The target is a YolD-like family protein from Priestia. The binding site is a set of strands and the loops between them, along with a stretch near the N-terminus.

Target sequence: MKKWRPFATMPEQYIGLKEMINKQSEVAQPVLTEEQMEQMNFTLIEALHTNKQVYLTYYKRGQCITETGCIQFVDSLGELFVFIDDVFELKNKMRLSELIDVRFV

The starting design is a 76-residue helical minibinder: MSEEDVYRLMEEARRDAEEMLSASPREIARKMAMIRRHLSLIQSYIERTGSEELDELLFELVIDASRMYRAGMARN

Modelled complex:
């Protein structure tokens, strides 16, 4: 379906078409209850300190995405955390406001 | 490393990821090592330059490549 393509050949036309496709498949960001957010925050902190694997569900660019990995850093004052995915071991800097769910593997 | 080099690394990583769909487990492991290396270099460039456009492209590449990895592993 939607695939990454080089921008060098037809960047403006490609960008416009990709944006239209993304908007058609977008979902609204889930609204969490205060209880859900509190439980999620506790799990996030425990994951940070134990370095155990979690399933992380987050909202980005109109999509809910679930990945497996570990929490490396949490800065609630800056509203950021760092997630290291298991597949590619990349550092993913994310906002706490984008987080939908976190639970241990 | 230039921005053009980053696009080349992205193309190579995507090609390696697509090839995992029909690869053996040993070939998948080898391709994953190469993909991880390419993605790390790309991420380092984006962190240094602050490019939001490249960050969006990297995000989509990682999601697509992860799905191809899981699909390739499931076929073996």
């Amino acid at each position: 379906m939607k695939k990454w393509r080089p921008f060098a050949t037809m960047p403006e036309q490609y960008i416009g078409l990709k944006e239209m496709i993304n908007k058609q498949s977008e979902v609204a960001q889930p609204v969490l209850t205060e209880e859900q957010m509190e439980q999620m925050n506790f799990t996030l902190i425990e994951a940070l300190h134990t370095n155990k694997q979690v399933y992380l569900t987050y909202y980005k660019r109109g999509q809910c995405i679930t990945e497996t990995g570990c929490i490396q850093f949490v800065d609630s004052l800056g509203e950021l955390f760092v997630f290291i995915d298991d597949v590619f071991e990349l550092k993913n800097k994310m906002r706490l406001s984008e987080l939908i769910d976190v639970r241990f593997v | 490393m230039s921005e053009e080099d980053v696009y080349r690394l992205m193309e190579e990583a995507r090609r390696d990821a697509e090839e995992m769909l029909s690869a053996s487990p040993r070939e998948i492991a080898r391709k994953m090592a190469m993909i991880r290396r390419h993605l790390s270099l790309i991420q380092s460039y984006i962190e240094r330059t602050g490019s939001e456009e490249l960050d969006e492209l990297l995000f989509e590449l990682v999601i697509d490549a992860s799905r191809m990895y899981r699909a390739g592993m499931a076929r073996n």

All the complexes here are modeled, so both the structures and the binding outcomes are predictions, not measurements.

At the start, binder helices 2 and 3 surround the target's Val87, Phe88 and Leu90. Helix 3 also reaches target Tyr58, Arg61, Ile65 and Glu67, while helix 1 rests on target Trp4. Each design below mutates the best design so far, and its mutations carry forward only if predicted affinity rises.

## Design 1: R14K

R14K, in helix 1, leaves predicted affinity about the same. Neither arginine nor lysine keeps a lasting contact with the target, and the charge is preserved, so this probably changes little even though the pose shifts.

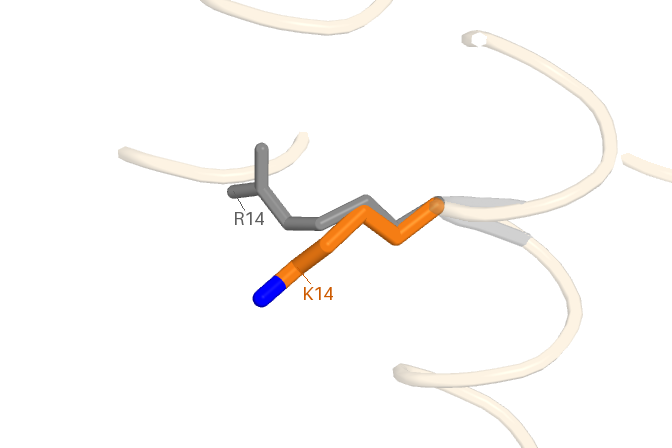
R14K, with the old binder laid onto the new pose, the old side chain gray and the new one orange; target residues, blue in the close-ups, are too distant to appear here. Dashes in these pictures mark polar contacts in a single prediction; the text goes by what most predictions agree on, which may be fewer bonds.

## Design 2: Y69F

With Y69F in helix 3, predicted affinity holds steady. The binder shifts, but either ring lies against target Val87, which suggests that the tyrosine hydroxyl adds little to this nonpolar contact.

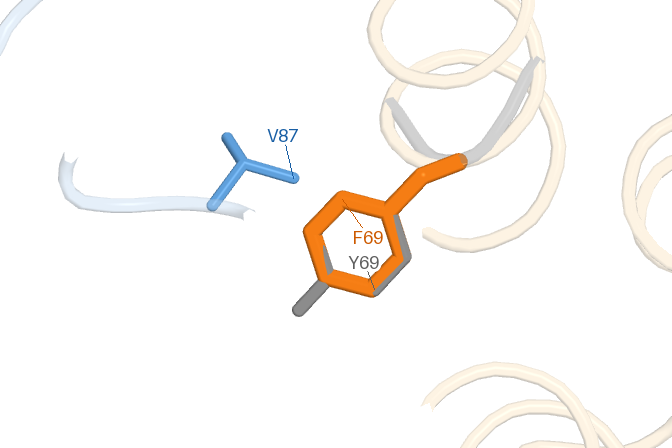
Y69F beside target Val87, with the old binder laid onto the new pose.

## Design 3: D55E

D55E makes no real difference to predicted affinity. Binder Asp55, in helix 3, has no stable partner, whereas the longer glutamate forms a salt bridge with target Lys93 in a shifted pose. An exposed ion pair may do little more than repay the cost of displacing water.

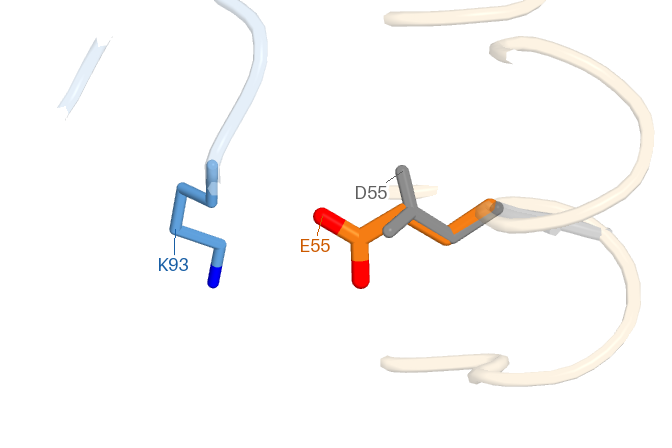
D55E and target Lys93, with the old binder superposed on the new pose.

## Design 4: E53F+L57I

Predicted affinity is essentially unchanged by E53F+L57I, both in helix 3. Binder position 57 leaves target Trp4 for Ile15, which the new Phe53 also touches, where Glu53 had no regular contact. The pose moves, apparently trading one hydrophobic patch for another. The starting design remains the best so far.

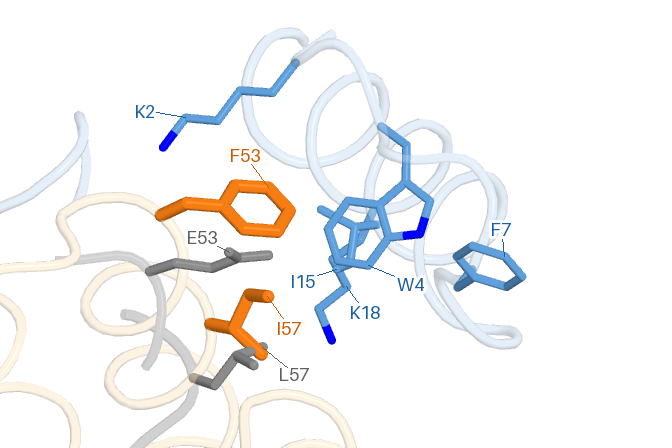
E53F+L57I among target Lys2, Trp4, Phe7, Ile15 and Lys18.

## Design 5: I63Q

I63Q, in helix 3, raises predicted affinity. The isoleucine sits against target Ile65, while glutamine only grazes Ile65 and Glu67. As the binder repositions, its Asp55 gains a salt bridge to target Arg61 and its Phe59 leaves target Tyr58. A polar amide may suit the neighborhood of Glu67 better, though the gain could also come from the new pose. I63Q is carried forward.

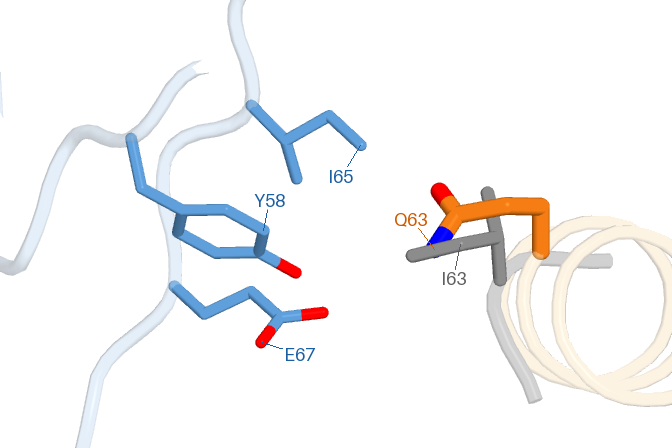
I63Q with target Tyr58, Ile65 and Glu67.

## Design 6: E11Q+D55A

Predicted affinity falls sharply with E11Q+D55A. In the best design so far, Glu11 in binder helix 1 touches target Phe7, and binder Asp55 pairs with target Arg61. Both contacts vanish, and binder Glu56 and Phe59 also leave Arg61 as the pose changes. Losing hold of that arginine is a plausible cause, but the two mutations cannot be judged separately.

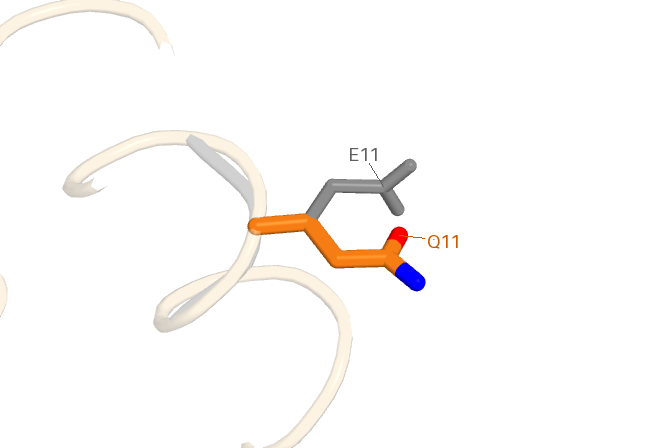
E11Q, with the old binder laid onto the new pose and no target residue near enough to draw.

## Design 7: R36Y

R36Y, in helix 2, brings a large fall in predicted affinity. Binder Arg36 hydrogen-bonds to the backbone of target Val87 and lies along Phe88 and Glu89. Tyrosine keeps only the Phe88 contact. A rigid, neutral ring seems a poor substitute for a flexible side chain that offers both packing surface and hydrogen-bond donors.

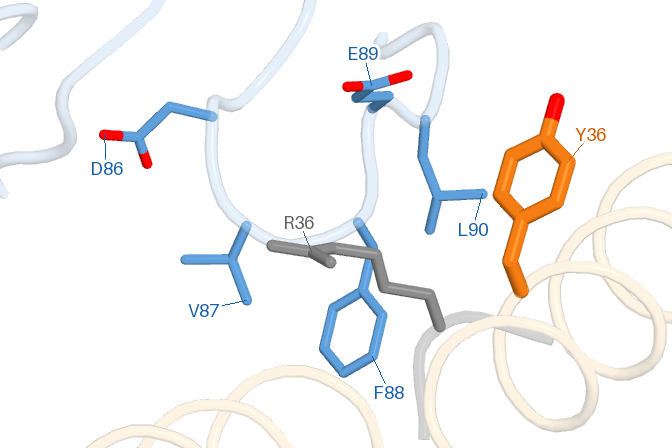
R36Y against the target stretch from Asp86 to Leu90.

## Design 8: E3M

After E3M, predicted affinity stays level. The pose shifts, but this position near the start of helix 1 has no persistent target contact with either side chain, so methionine presumably finds nothing to bury itself against.

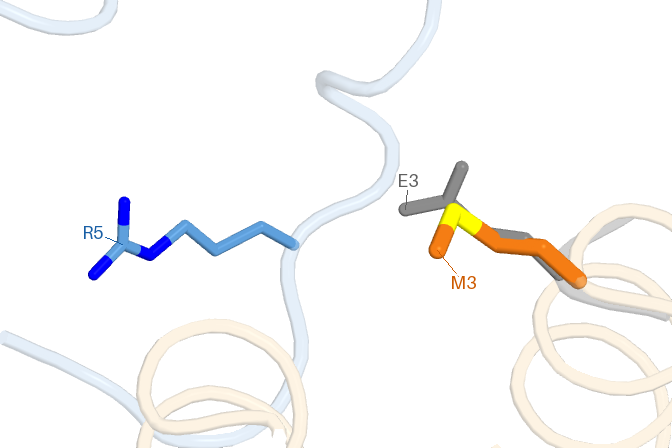
E3M near target Arg5.

## Design 9: E60D

E60D, in helix 3, has little effect on predicted affinity. The shorter acid switches its salt bridge from target Lys18 to Arg61, while binder Asp55 loses its own bridge to Arg61. Binder Gln63 gains a hydrogen bond to target Glu67. These polar exchanges appear to cancel out.

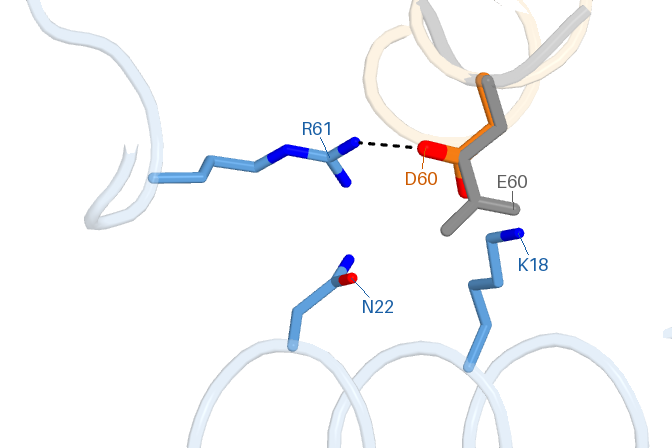
E60D with target Lys18, Asn22 and Arg61.

## Design 10: Y7F+D55W

Y7F+D55W lowers predicted affinity. In a shifted pose, Phe7 of binder helix 1 meets target Arg5, where the tyrosine had no firm contact. Binder Trp55 gives up the aspartate's salt bridge to target Arg61 and finds no partner. Binder Glu60 takes over that bridge, so the contacts do not fully explain the fall, and either mutation could be responsible.

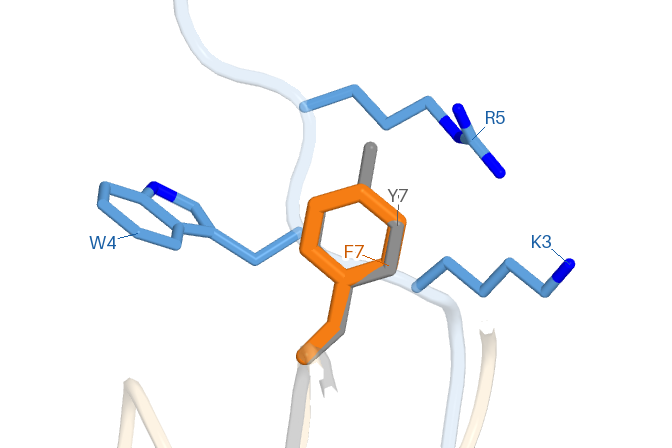
Y7F near target Lys3, Trp4 and Arg5, with the old binder laid onto the new pose.

## Design 11: M32V+S66M

Predicted affinity rises strongly with M32V+S66M. In binder helix 2, Val32 retains the methionine's contacts with target Val87 and Phe88. In helix 3, Ser66 touches only target Phe88, but Met66 extends across Glu67, Asp85, Val87 and Phe88. Binder Arg36 also gains a salt bridge to target Glu89, although binder Leu39 and Val62 lose some packing.

Fuller coverage of the target loop by a long, flexible side chain is a likely explanation, but neither mutation is tested alone. Both join I63Q in the best design so far.

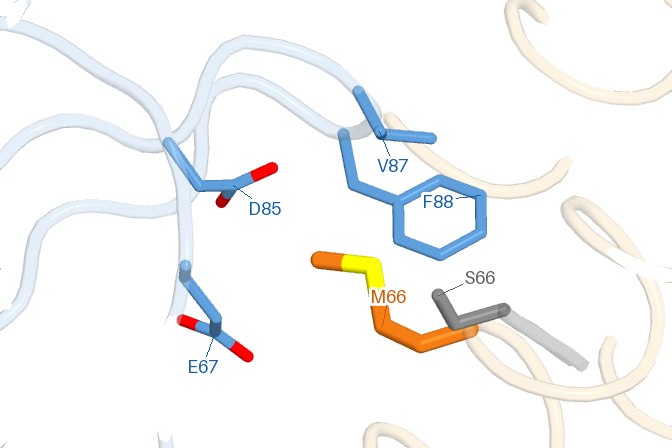
S66M with target Glu67, Asp85, Val87 and Phe88.

## Design 12: R36F+E52D

With R36F+E52D, predicted affinity drops steeply. Binder Phe36 still touches target Glu89, but it cannot form the arginine's salt bridge and loses contact with target Phe88. In helix 3, shortening Glu52 removes a glancing contact with target Arg61. The loss at position 36 looks more serious, though this pair does not isolate it.

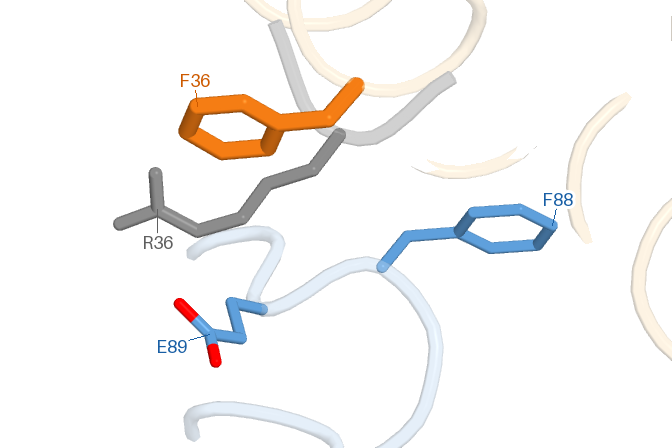
R36F beside target Phe88 and Glu89.

## Design 13: R36Y

R36Y, now on the binder carrying Val32 and Met66, again makes predicted affinity fall. Tyrosine rests on target Glu89 without the salt bridge or the Phe88 contact, and binder Met66 slips off target Val87. A loss in two backgrounds supports the idea that this loop favors arginine's charge and reach.

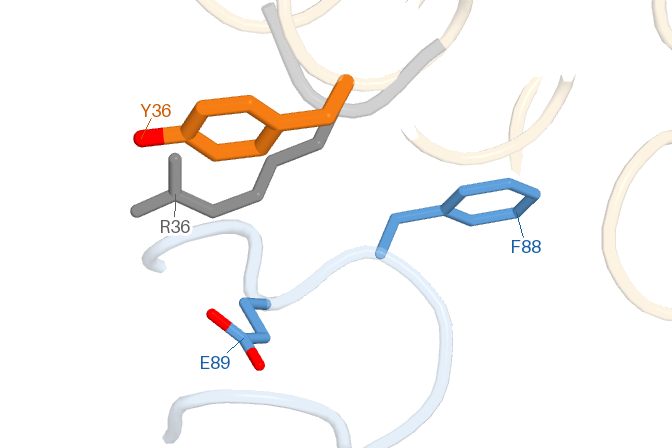
R36Y beside target Phe88 and Glu89.

## Design 14: E60I

Predicted affinity hardly moves with E60I. Binder Glu60 only skims target Lys18 and Asn22, while isoleucine settles against Ile15, Lys18 and Glu19. Helix 1 also gains contacts with the target's N-terminal region. The contacts do not explain why this extra packing brings no benefit.

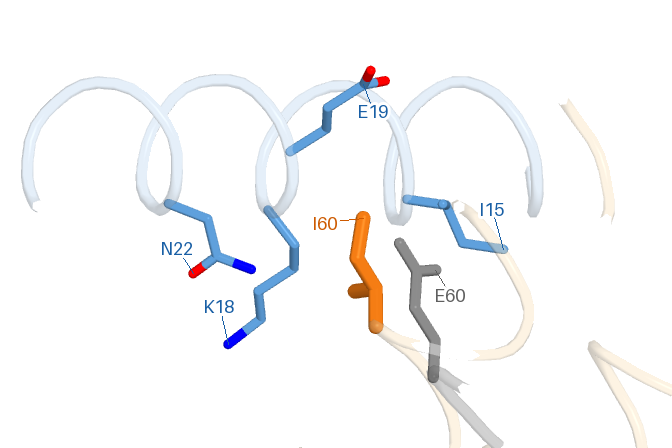
E60I with target Ile15, Lys18, Glu19 and Asn22.

## Design 15: M20R+E52R

M20R+E52R sends predicted affinity far down. Met20 in binder helix 1 lightly brushes target Phe88, as binder Glu52 does target Arg61, and neither new arginine holds a contact. Binder Gln43, Gln63 and Met66 lose packing against target Leu90, Ile65 and Val87, respectively. Positive charge may be unwelcome beside the hydrophobic Phe88, near Arg61, or both.

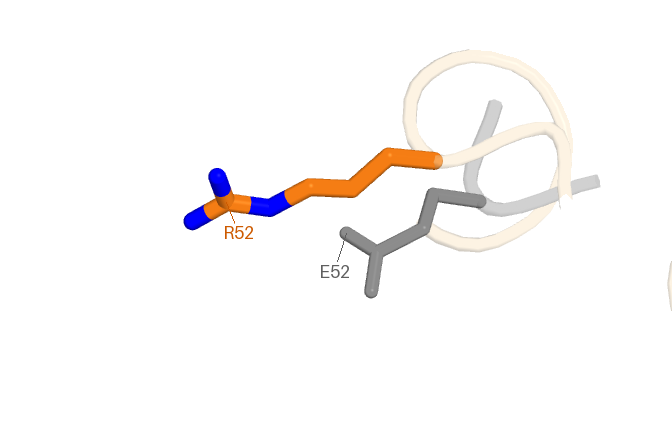
E52R, with no target residue close enough to show.

## Design 16: V62Y

With V62Y in helix 3, predicted affinity rises. Valine scarcely reaches target Leu90, whereas tyrosine fits against Glu67, Asp85, Phe88 and Leu90 and hydrogen-bonds to Glu67. The ring probably fills space that valine leaves open, with its hydroxyl suited to the acidic rim. The pose adjusts too: binder Phe59 returns to target Tyr58, binder Gln63 bonds to target Glu67, and binder Glu60 replaces Asp55 as the partner of target Arg61. V62Y is kept.

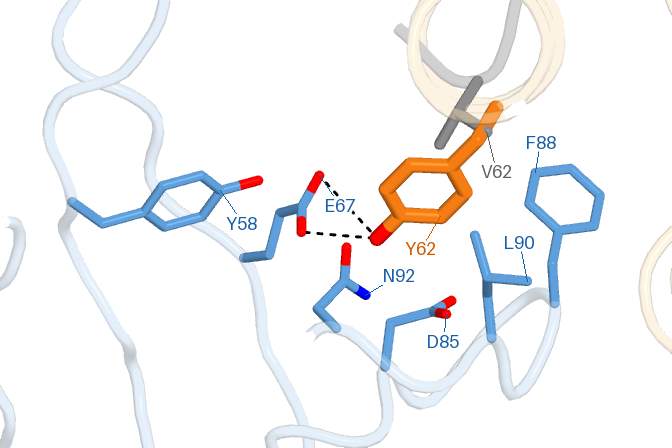
V62Y among target Tyr58, Glu67, Asp85, Phe88, Leu90 and Asn92.

## What the predictions favor

The best design overall is design 16, carrying M32V+V62Y+I63Q+S66M. Its predicted affinity is far above that of the start, and its interface is modeled with confidence.

Final sequence: MSEEDVYRLMEEARRDAEEMLSASPREIARKVAMIRRHLSLIQSYIERTGSEELDELLFELYQDAMRMYRAGMARN

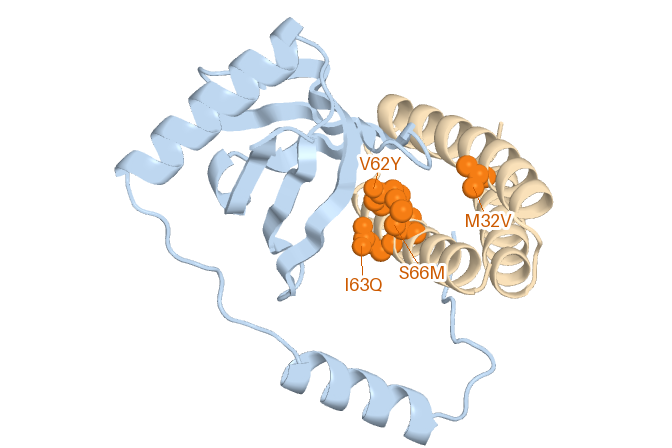
The whole final complex, with the target pale blue, the binder pale orange and the side chains that differ from the start as orange spheres.

The predictions favor a binder that encloses target Val87, Phe88 and Leu90 in nonpolar side chains. Binder Val32, Ile35, Leu39, Leu58, Ala65 and Tyr69 line this patch, and phenylalanine serves about equally at 69. Coverage improves with tyrosine at 62 and with methionine at 66, the latter tested only together with Val32. To either side, binder Phe59 lies on the target's strands, and binder Tyr7 and Met10 cover target Trp4.

Around that core, the models prefer matched polar groups. Binder Arg36 engages the target's Val87 backbone and Glu89, binder Gln43 bonds to the backbone of target Lys91, and binder Tyr62 and Gln63 bond to target Glu67. Each improved design also offers target Arg61 an acidic partner from helix 3.

The changes to avoid are aromatic replacements for binder Arg36 and, on the weaker evidence of paired mutations, removing the acid at 55 or placing arginines at 20 and 52. Extra packing around target Ile15 brings no predicted gain, nor do the swaps at binder positions 3 and 14, which make no lasting contact with the target.